# Antibody variants against a BlaI/MecI/CopY family regulator

The target is a BlaI/MecI/CopY family transcriptional regulator from Bacillota.

Target sequence: MEYKLGEIEMKFADLIWENEPITSGELAKRCEKALCWKKSTTYTILRRVCDRGLFRNDSGIVTSCVSKMEFLTKRSEQFVEDTFEGSLPRFLTAFTAGKRLSEREVAALKKIIEANSR

Starting antibody Fv, numbered sequentially along each chain: VH: EVQLVQSGAEVKKPGASVKVSCKASGYTSDSVRTHWVRQAPGQGLEWIGGIIPYIDTAKYRQKFQGRVTMTADTSTSTVYMELSSLRSEDTAVYYCARGDTSYGFSPLGYLMDVWGQGTLVTVSS VL: DVQVTQSPSSLSASVGDRVTITCRSSQSASFGKYLSSLSWYLHKPGKAPQLLIYEAFLNGSGVPDRFSGSGSGTDFTLTISSLQPEDFATYYCMQGLKSPPTFGQGTKVEIK

Folding the sequences together gives this model.
Amino acid sequence: MEYKLGEIEMKFADLIWENEPITSGELAKRCEKALCWKKSTTYTILRRVCDRGLFRNDSGIVTSCVSKMEFLTKRSEQFVEDTFEGSLPRFLTAFTAGKRLSEREVAALKKIIEANSR
Amino acid sequence: EVQLVQSGAEVKKPGASVKVSCKASGYTSDSVRTHWVRQAPGQGLEWIGGIIPYIDTAKYRQKFQGRVTMTADTSTSTVYMELSSLRSEDTAVYYCARGDTSYGFSPLGYLMDVWGQGTLVTVSS
Amino acid sequence: DVQVTQSPSSLSASVGDRVTITCRSSQSASFGKYLSSLSWYLHKPGKAPQLLIYEAFLNGSGVPDRFSGSGSGTDFTLTISSLQPEDFATYYCMQGLKSPPTFGQGTKVEIK
């Protein structure tokens, strides 16, 4: 499963995560107001994210298959795996290539590493 | 500088409504959840609810459902909390607080990192 | 709703003392093995609450290193390694994993 959503799809997903369980009709009304989407756009994108296993539509009742917290965790893991061969050092090297980390960021990272080490 | 500035103190009669404002500055508030928390005299902190303006979604603690409404004016970066059918036990200091800065979610759940100065609401006969 | 209980409800301490406050959540505040949505706040009368610790162990912005957090699952601890005059306040933990987020009843730290 690919845990990846574009910026606009992320807003759509947030509408579901914050309002689920929600009817597909009510979702379409909220998407029209918040995203300026036609109903047809909402149903097309809904079908797409359901086909990807992120959400489900059970007889017009839309719910998530993964929580937002789980989605973002998996997306982060997948990004590092796909782009940096699962190497956090390679990711951090690339991330810091153009700027230095602040003292606060360094302190937080040290605590995170220590908390997750054996 | 990130700030939340709230409207001033209110004195109300039982049965009335109060609407408290919370103006955000120093960050883009539309995609960030704004929480409301109160503290009655001699009591602890109590979560009332929260709103994410860009998806027009508010959630309320069950005990306030039906009496509280949270709204946002994105043109002024201001959120509002209105509490109706006021009772003496609604006397409290009401705080707004910034949630996590990514679409109103914390990657690890709920968080309240910057707080407004508080608004005292007094409900008395 | 998830019940959150702090211990003790109050304590008296002197400047320089090591202070420990515990927080117990009726349901796990942890996501996965290593992540916890548990935060600590400092609150003084007449002032806004201040975030001290987030994610169980990370210090908030501008929060001195004498404040530290630990724990996972249902049991969490805030430690003040050497109490300062400005630390006399009420401390609240909050679980933020399950909606609604819920606070502990508070721990008042008073001057001895």

All structures and binding effects here are computed estimates that still need testing by experiment.

## The heavy CDR-H2 and light CDR-L1 patches

What does heavy Y54F/K59R with light L97F do? Heavy Y54 rests against target K11 and hydrogen-bonds to D14, heavy K59 forms a salt bridge with target E18, and light L97 contacts target M69.

Result: This candidate is predicted to weaken binding greatly. It yields no reliable bound structure, so the contacts cannot show which change is responsible. The starting design remains the baseline.

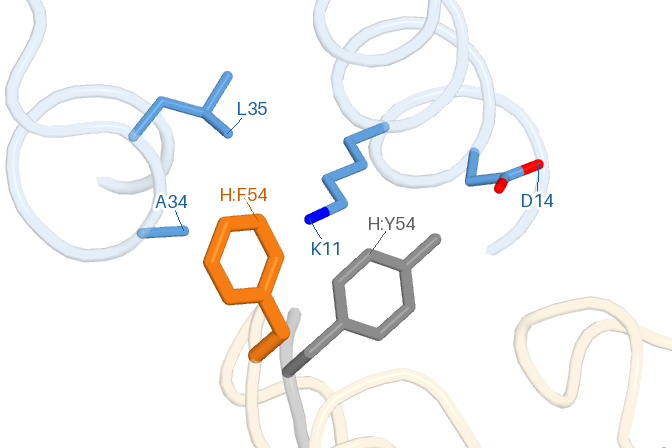
Heavy Y54F, with the old side chain gray, the new one orange, and target K11, D14, A34 and L35 blue. Only one of the repeated predictions is pictured each time, with dashes for its possible hydrogen bonds; the text goes by what most predictions agree on, which may be fewer bonds.

What happens with light G32R? This CDR-L1 glycine has no consistent contact with the target.

Result: The change is predicted to strengthen binding, and it enters the baseline. The arginine forms salt bridges with target E70 and E77 and lies against T73. Reaching these acidic residues probably outweighs any repulsion from the nearby target K74.

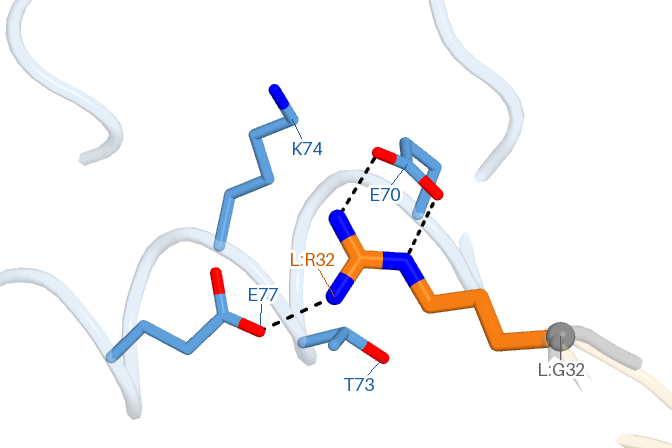
Light G32R beside target E70, T73, K74 and E77.

How does light F31S fare? In the baseline, the phenylalanine covers target M69, E70 and T73.

Result: Predicted binding weakens sharply, and the antibody can no longer be placed with confidence. A small, polar serine probably cannot replace the ring's broad packing surface.

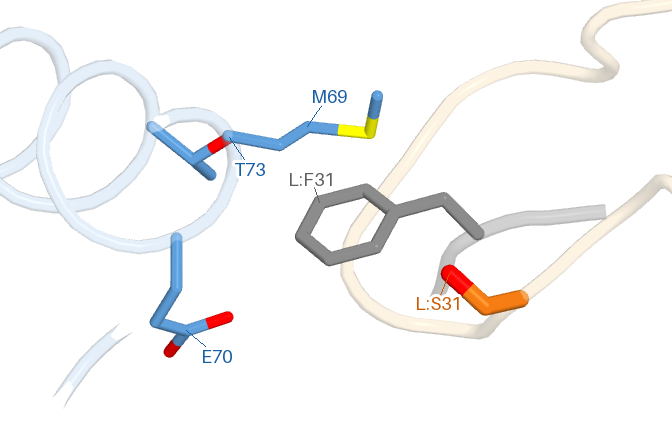
Light F31S, overlaid on the baseline's pose, with target M69, E70 and T73.

What about heavy T57S/L108Y with light F31Y? Heavy T57 sits against target E18 and hydrogen-bonds to N19. Heavy L108 grazes target M69, while light F31 spans target M69, E70 and T73.

Result: Together they are predicted to weaken binding substantially. Heavy S57 only brushes its former partners, heavy Y108 finds no lasting contact, and light Y31 keeps only target M69. Light R32 gains a hydrogen bond to target T73 but loses its salt bridges, which may explain much of the decline.

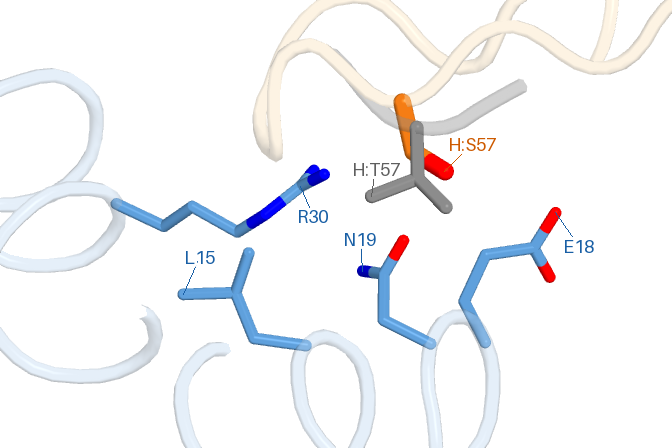
Heavy T57S near target L15, E18, N19 and R30.

What follows from heavy T57G with light R32S/Y54L? Heavy T57 contacts target E18 and N19, light R32 pairs with target E70 and E77, and light Y54, in the framework, skims target R104.

Result: Much weaker binding is predicted, with no dependable pose to inspect. Losing the arginine's charge is a plausible cause, though glycine could also loosen the heavy loop.

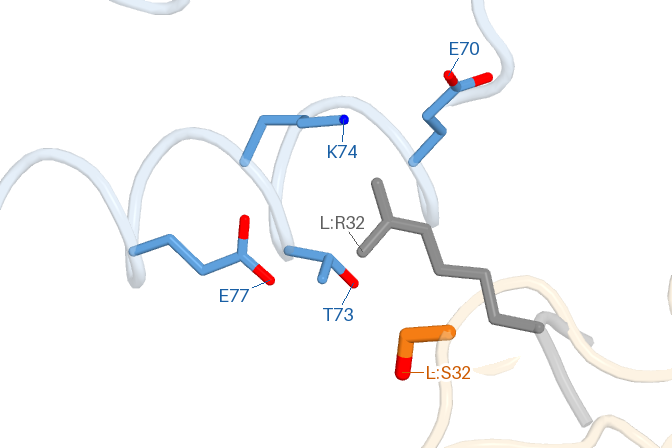
Light R32S with target E70, T73, K74 and E77.

How does heavy P107M/L108W with light R32S compare? In CDR-H3, heavy P107 presses against target M69 and heavy L108 touches it lightly. Light R32 bridges target E70 and E77.

Result: This combination is predicted to weaken binding severely. Heavy M107 meets target L72, heavy W108 meets target M69, and light F57 adds a backbone hydrogen bond to target K111, but light S32 holds nothing steadily. The new contacts apparently cannot make up for the missing salt bridges.

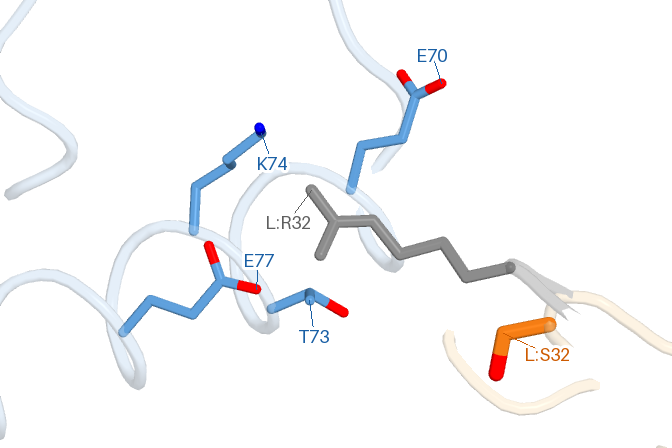
Light R32S in this candidate, alongside target E70, T73, K74 and E77.

What does heavy T57Y do alone? The compact threonine lies against target E18 and hydrogen-bonds to N19.

Result: Binding is predicted to weaken by a wide margin. Yet the tyrosine contacts target E18, N19 and R30, with hydrogen bonds to N19 and the backbone of E18. These contacts do not explain the loss, a reminder that touching more of the target need not improve a design.

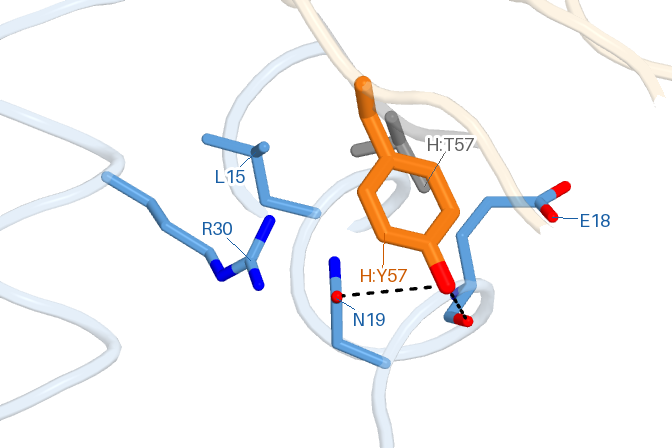
Heavy T57Y among target L15, E18, N19 and R30.

What is the effect of heavy Y54H? The tyrosine leans on target K11 and hydrogen-bonds to D14.

Result: Predicted binding is essentially unchanged, and the baseline keeps tyrosine. Histidine retains the target K11 contact without the hydrogen bond. Heavy I55 now also reaches K11, and light F57 gains a backbone hydrogen bond to target K111. The bond to target D14 therefore seems dispensable, or at least replaceable.

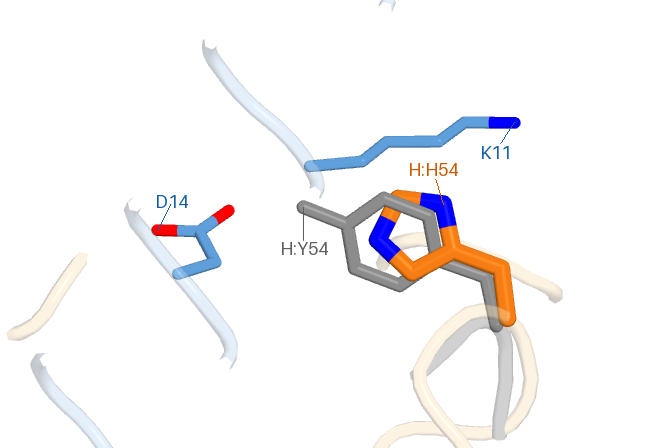
Heavy Y54H next to target K11 and D14.

## Light CDR-L2 and the other contact loops

What comes of heavy Y54F with light F57L/N59S? Heavy Y54 engages target K11 and D14. In CDR-L2, light F57 lies across target K111, I112 and A115, and light N59 hydrogen-bonds to target K111.

Result: The candidate is predicted to weaken binding greatly. Heavy F54 keeps only target K11, while light L57 and S59 are left with backbone hydrogen bonds to target K111 and R104, respectively. Since histidine at heavy position 54 gives up the D14 bond without evident cost, the light changes are the likelier cause, although neither is tested alone.

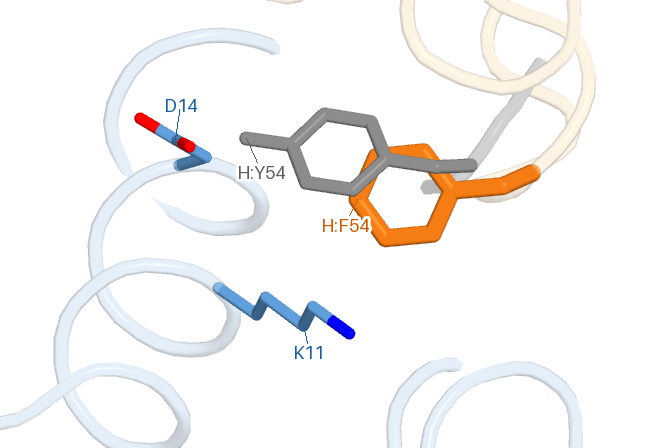
Heavy Y54F with target K11 and D14.

How does heavy I55L/T57Q/K59Y with light Y34E perform? Heavy I55 nestles among target D14, L15 and E18, heavy T57 contacts target E18 and N19, and heavy K59 pairs with E18. Light Y34 rests on target N116.

Result: Computed binding is far weaker, and no trustworthy pose emerges. Removing a positive charge near target E18 while reshaping the surrounding packing may be responsible, but the effects cannot be separated.

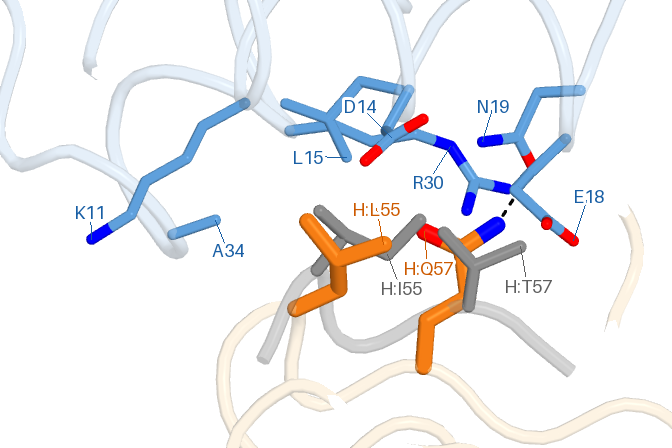
Heavy I55L/T57Q with target K11, D14, L15, E18, N19, R30 and A34.

What if the only change is light R32N? The arginine forms salt bridges with target E70 and E77 and lies along T73.

Result: A large weakening of binding is predicted. Asparagine makes no stable contact, and light L97 loses its hold on target M69, although heavy K59 gains a hydrogen bond to the target E18 backbone. Polarity alone seems insufficient without arginine's reach and charge.

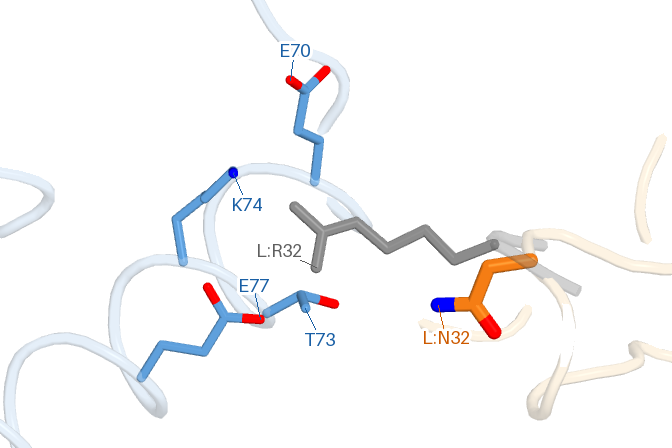
Light R32N near target E70, T73, K74 and E77.

Where does heavy I52L with light Y34H/S61Q lead? Heavy I52 sits against target E18, light Y34 against target N116, and light S61 just reaches target R104.

Result: These changes are predicted to strengthen binding, and all join the baseline. Heavy L52 keeps the E18 contact, light H34 keeps N116 and adds a hydrogen bond to the target A115 backbone, and light Q61 settles against R104. Heavy L108 also closes on target M69, while target E18 trades packing with heavy T57 for a backbone hydrogen bond with heavy K59. Several small adjustments may add up, with none clearly decisive.

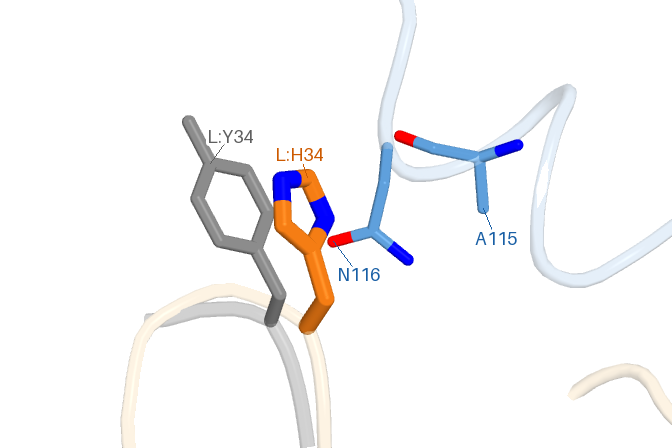
Light Y34H beside target A115 and N116.

How does light R32W affect the design? The baseline arginine pairs with target E70 and E77, close to K74.

Result: Tryptophan is predicted to weaken binding sharply. It lies against target T73 but cannot form salt bridges, and heavy Y103 loses contact with target R104. Together with glycine, serine and asparagine, this suggests that the position needs a long, positively charged side chain and that bulk is no substitute.

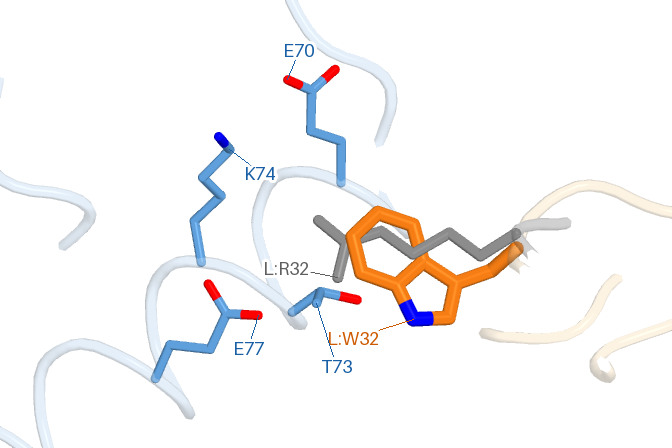
Light R32W with target E70, T73, K74 and E77.

What does light L58D bring? The leucine fits against target A108, K111 and I112.

Result: Modelled binding becomes much weaker. Aspartate merely grazes target A108, light F57 loses target A115, and light N59 loses its hydrogen bond to target K111. Despite that lysine, the patch appears to favor a hydrophobic partner, since a carboxylate is costly to remove from water.

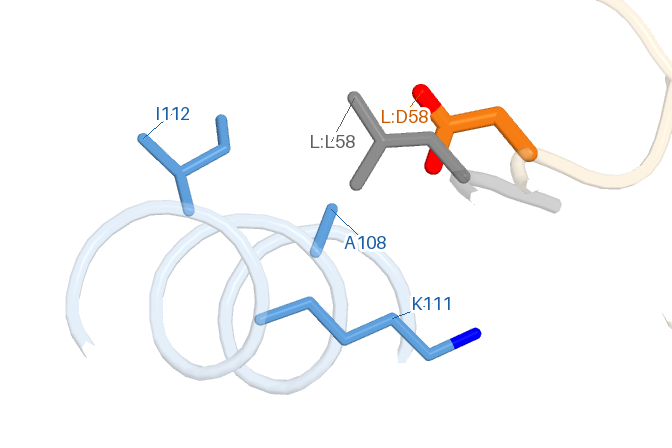
Light L58D near target A108, K111 and I112.

What happens with heavy D56Y/S102E and light S37L/Q61S? Heavy D56 forms a salt bridge with target K33, and light S37 skims target M69. Heavy S102 brushes target R104, which light Q61 contacts more fully.

Result: This candidate is predicted to strengthen binding and becomes the baseline. Heavy Y56 lies over target K33 and A34, and light L37 presses against target M69. Heavy E102 has no persistent contact, while light S61, the starting residue again, scarcely reaches R104. Added nonpolar packing plausibly outweighs the lost salt bridge, though no change is isolated.

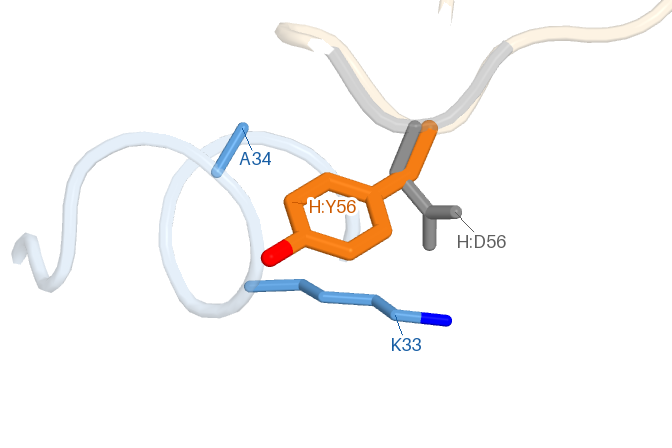
Heavy D56Y beside target K33 and A34.

## The whole interface

The best design overall carries heavy I52L/D56Y/S102E and light G32R/Y34H/S37L, and it is predicted to bind far more strongly than the start.

Its sequence: VH: EVQLVQSGAEVKKPGASVKVSCKASGYTSDSVRTHWVRQAPGQGLEWIGGILPYIYTAKYRQKFQGRVTMTADTSTSTVYMELSSLRSEDTAVYYCARGDTEYGFSPLGYLMDVWGQGTLVTVSS VL: DVQVTQSPSSLSASVGDRVTITCRSSQSASFRKHLSLLSWYLHKPGKAPQLLIYEAFLNGSGVPDRFSGSGSGTDFTLTISSLQPEDFATYYCMQGLKSPPTFGQGTKVEIK

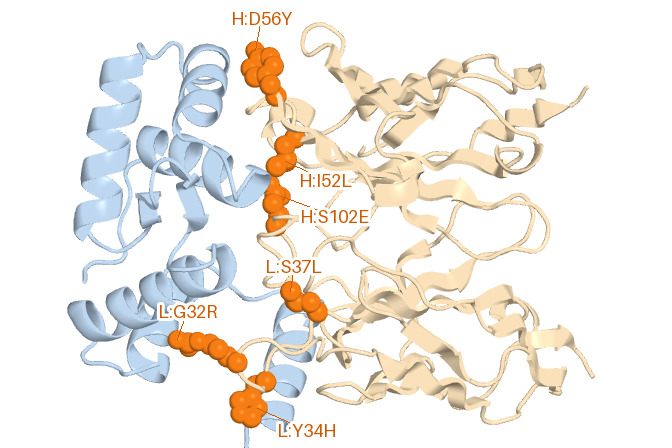
The final complex, with the target pale blue, the binder pale orange, and side chains that differ from the start as orange spheres.

What does this target want from a binder? The predictions most clearly favor arginine at light position 32, reaching target E70 and E77. Beside it, they favor a hydrophobic cluster around target M69, built from light F31 and L37 and heavy F105, P107 and L108. Another nonpolar patch, spanning target A108 to A115, suits light F57 and L58, with light N59 hydrogen-bonding to target K111.

Around target E18, the favored design places positive charges at heavy R33 and K59 and aliphatic side chains at heavy L52 and I55. Heavy T57 hydrogen-bonds to target N19, heavy Y56 covers target K33 and A34, and heavy position 54 accepts tyrosine or histidine.

The predictions argue against neutral replacements for light R32, a small polar residue at light 31, an acid at light 58, and a bulky ring at heavy 57.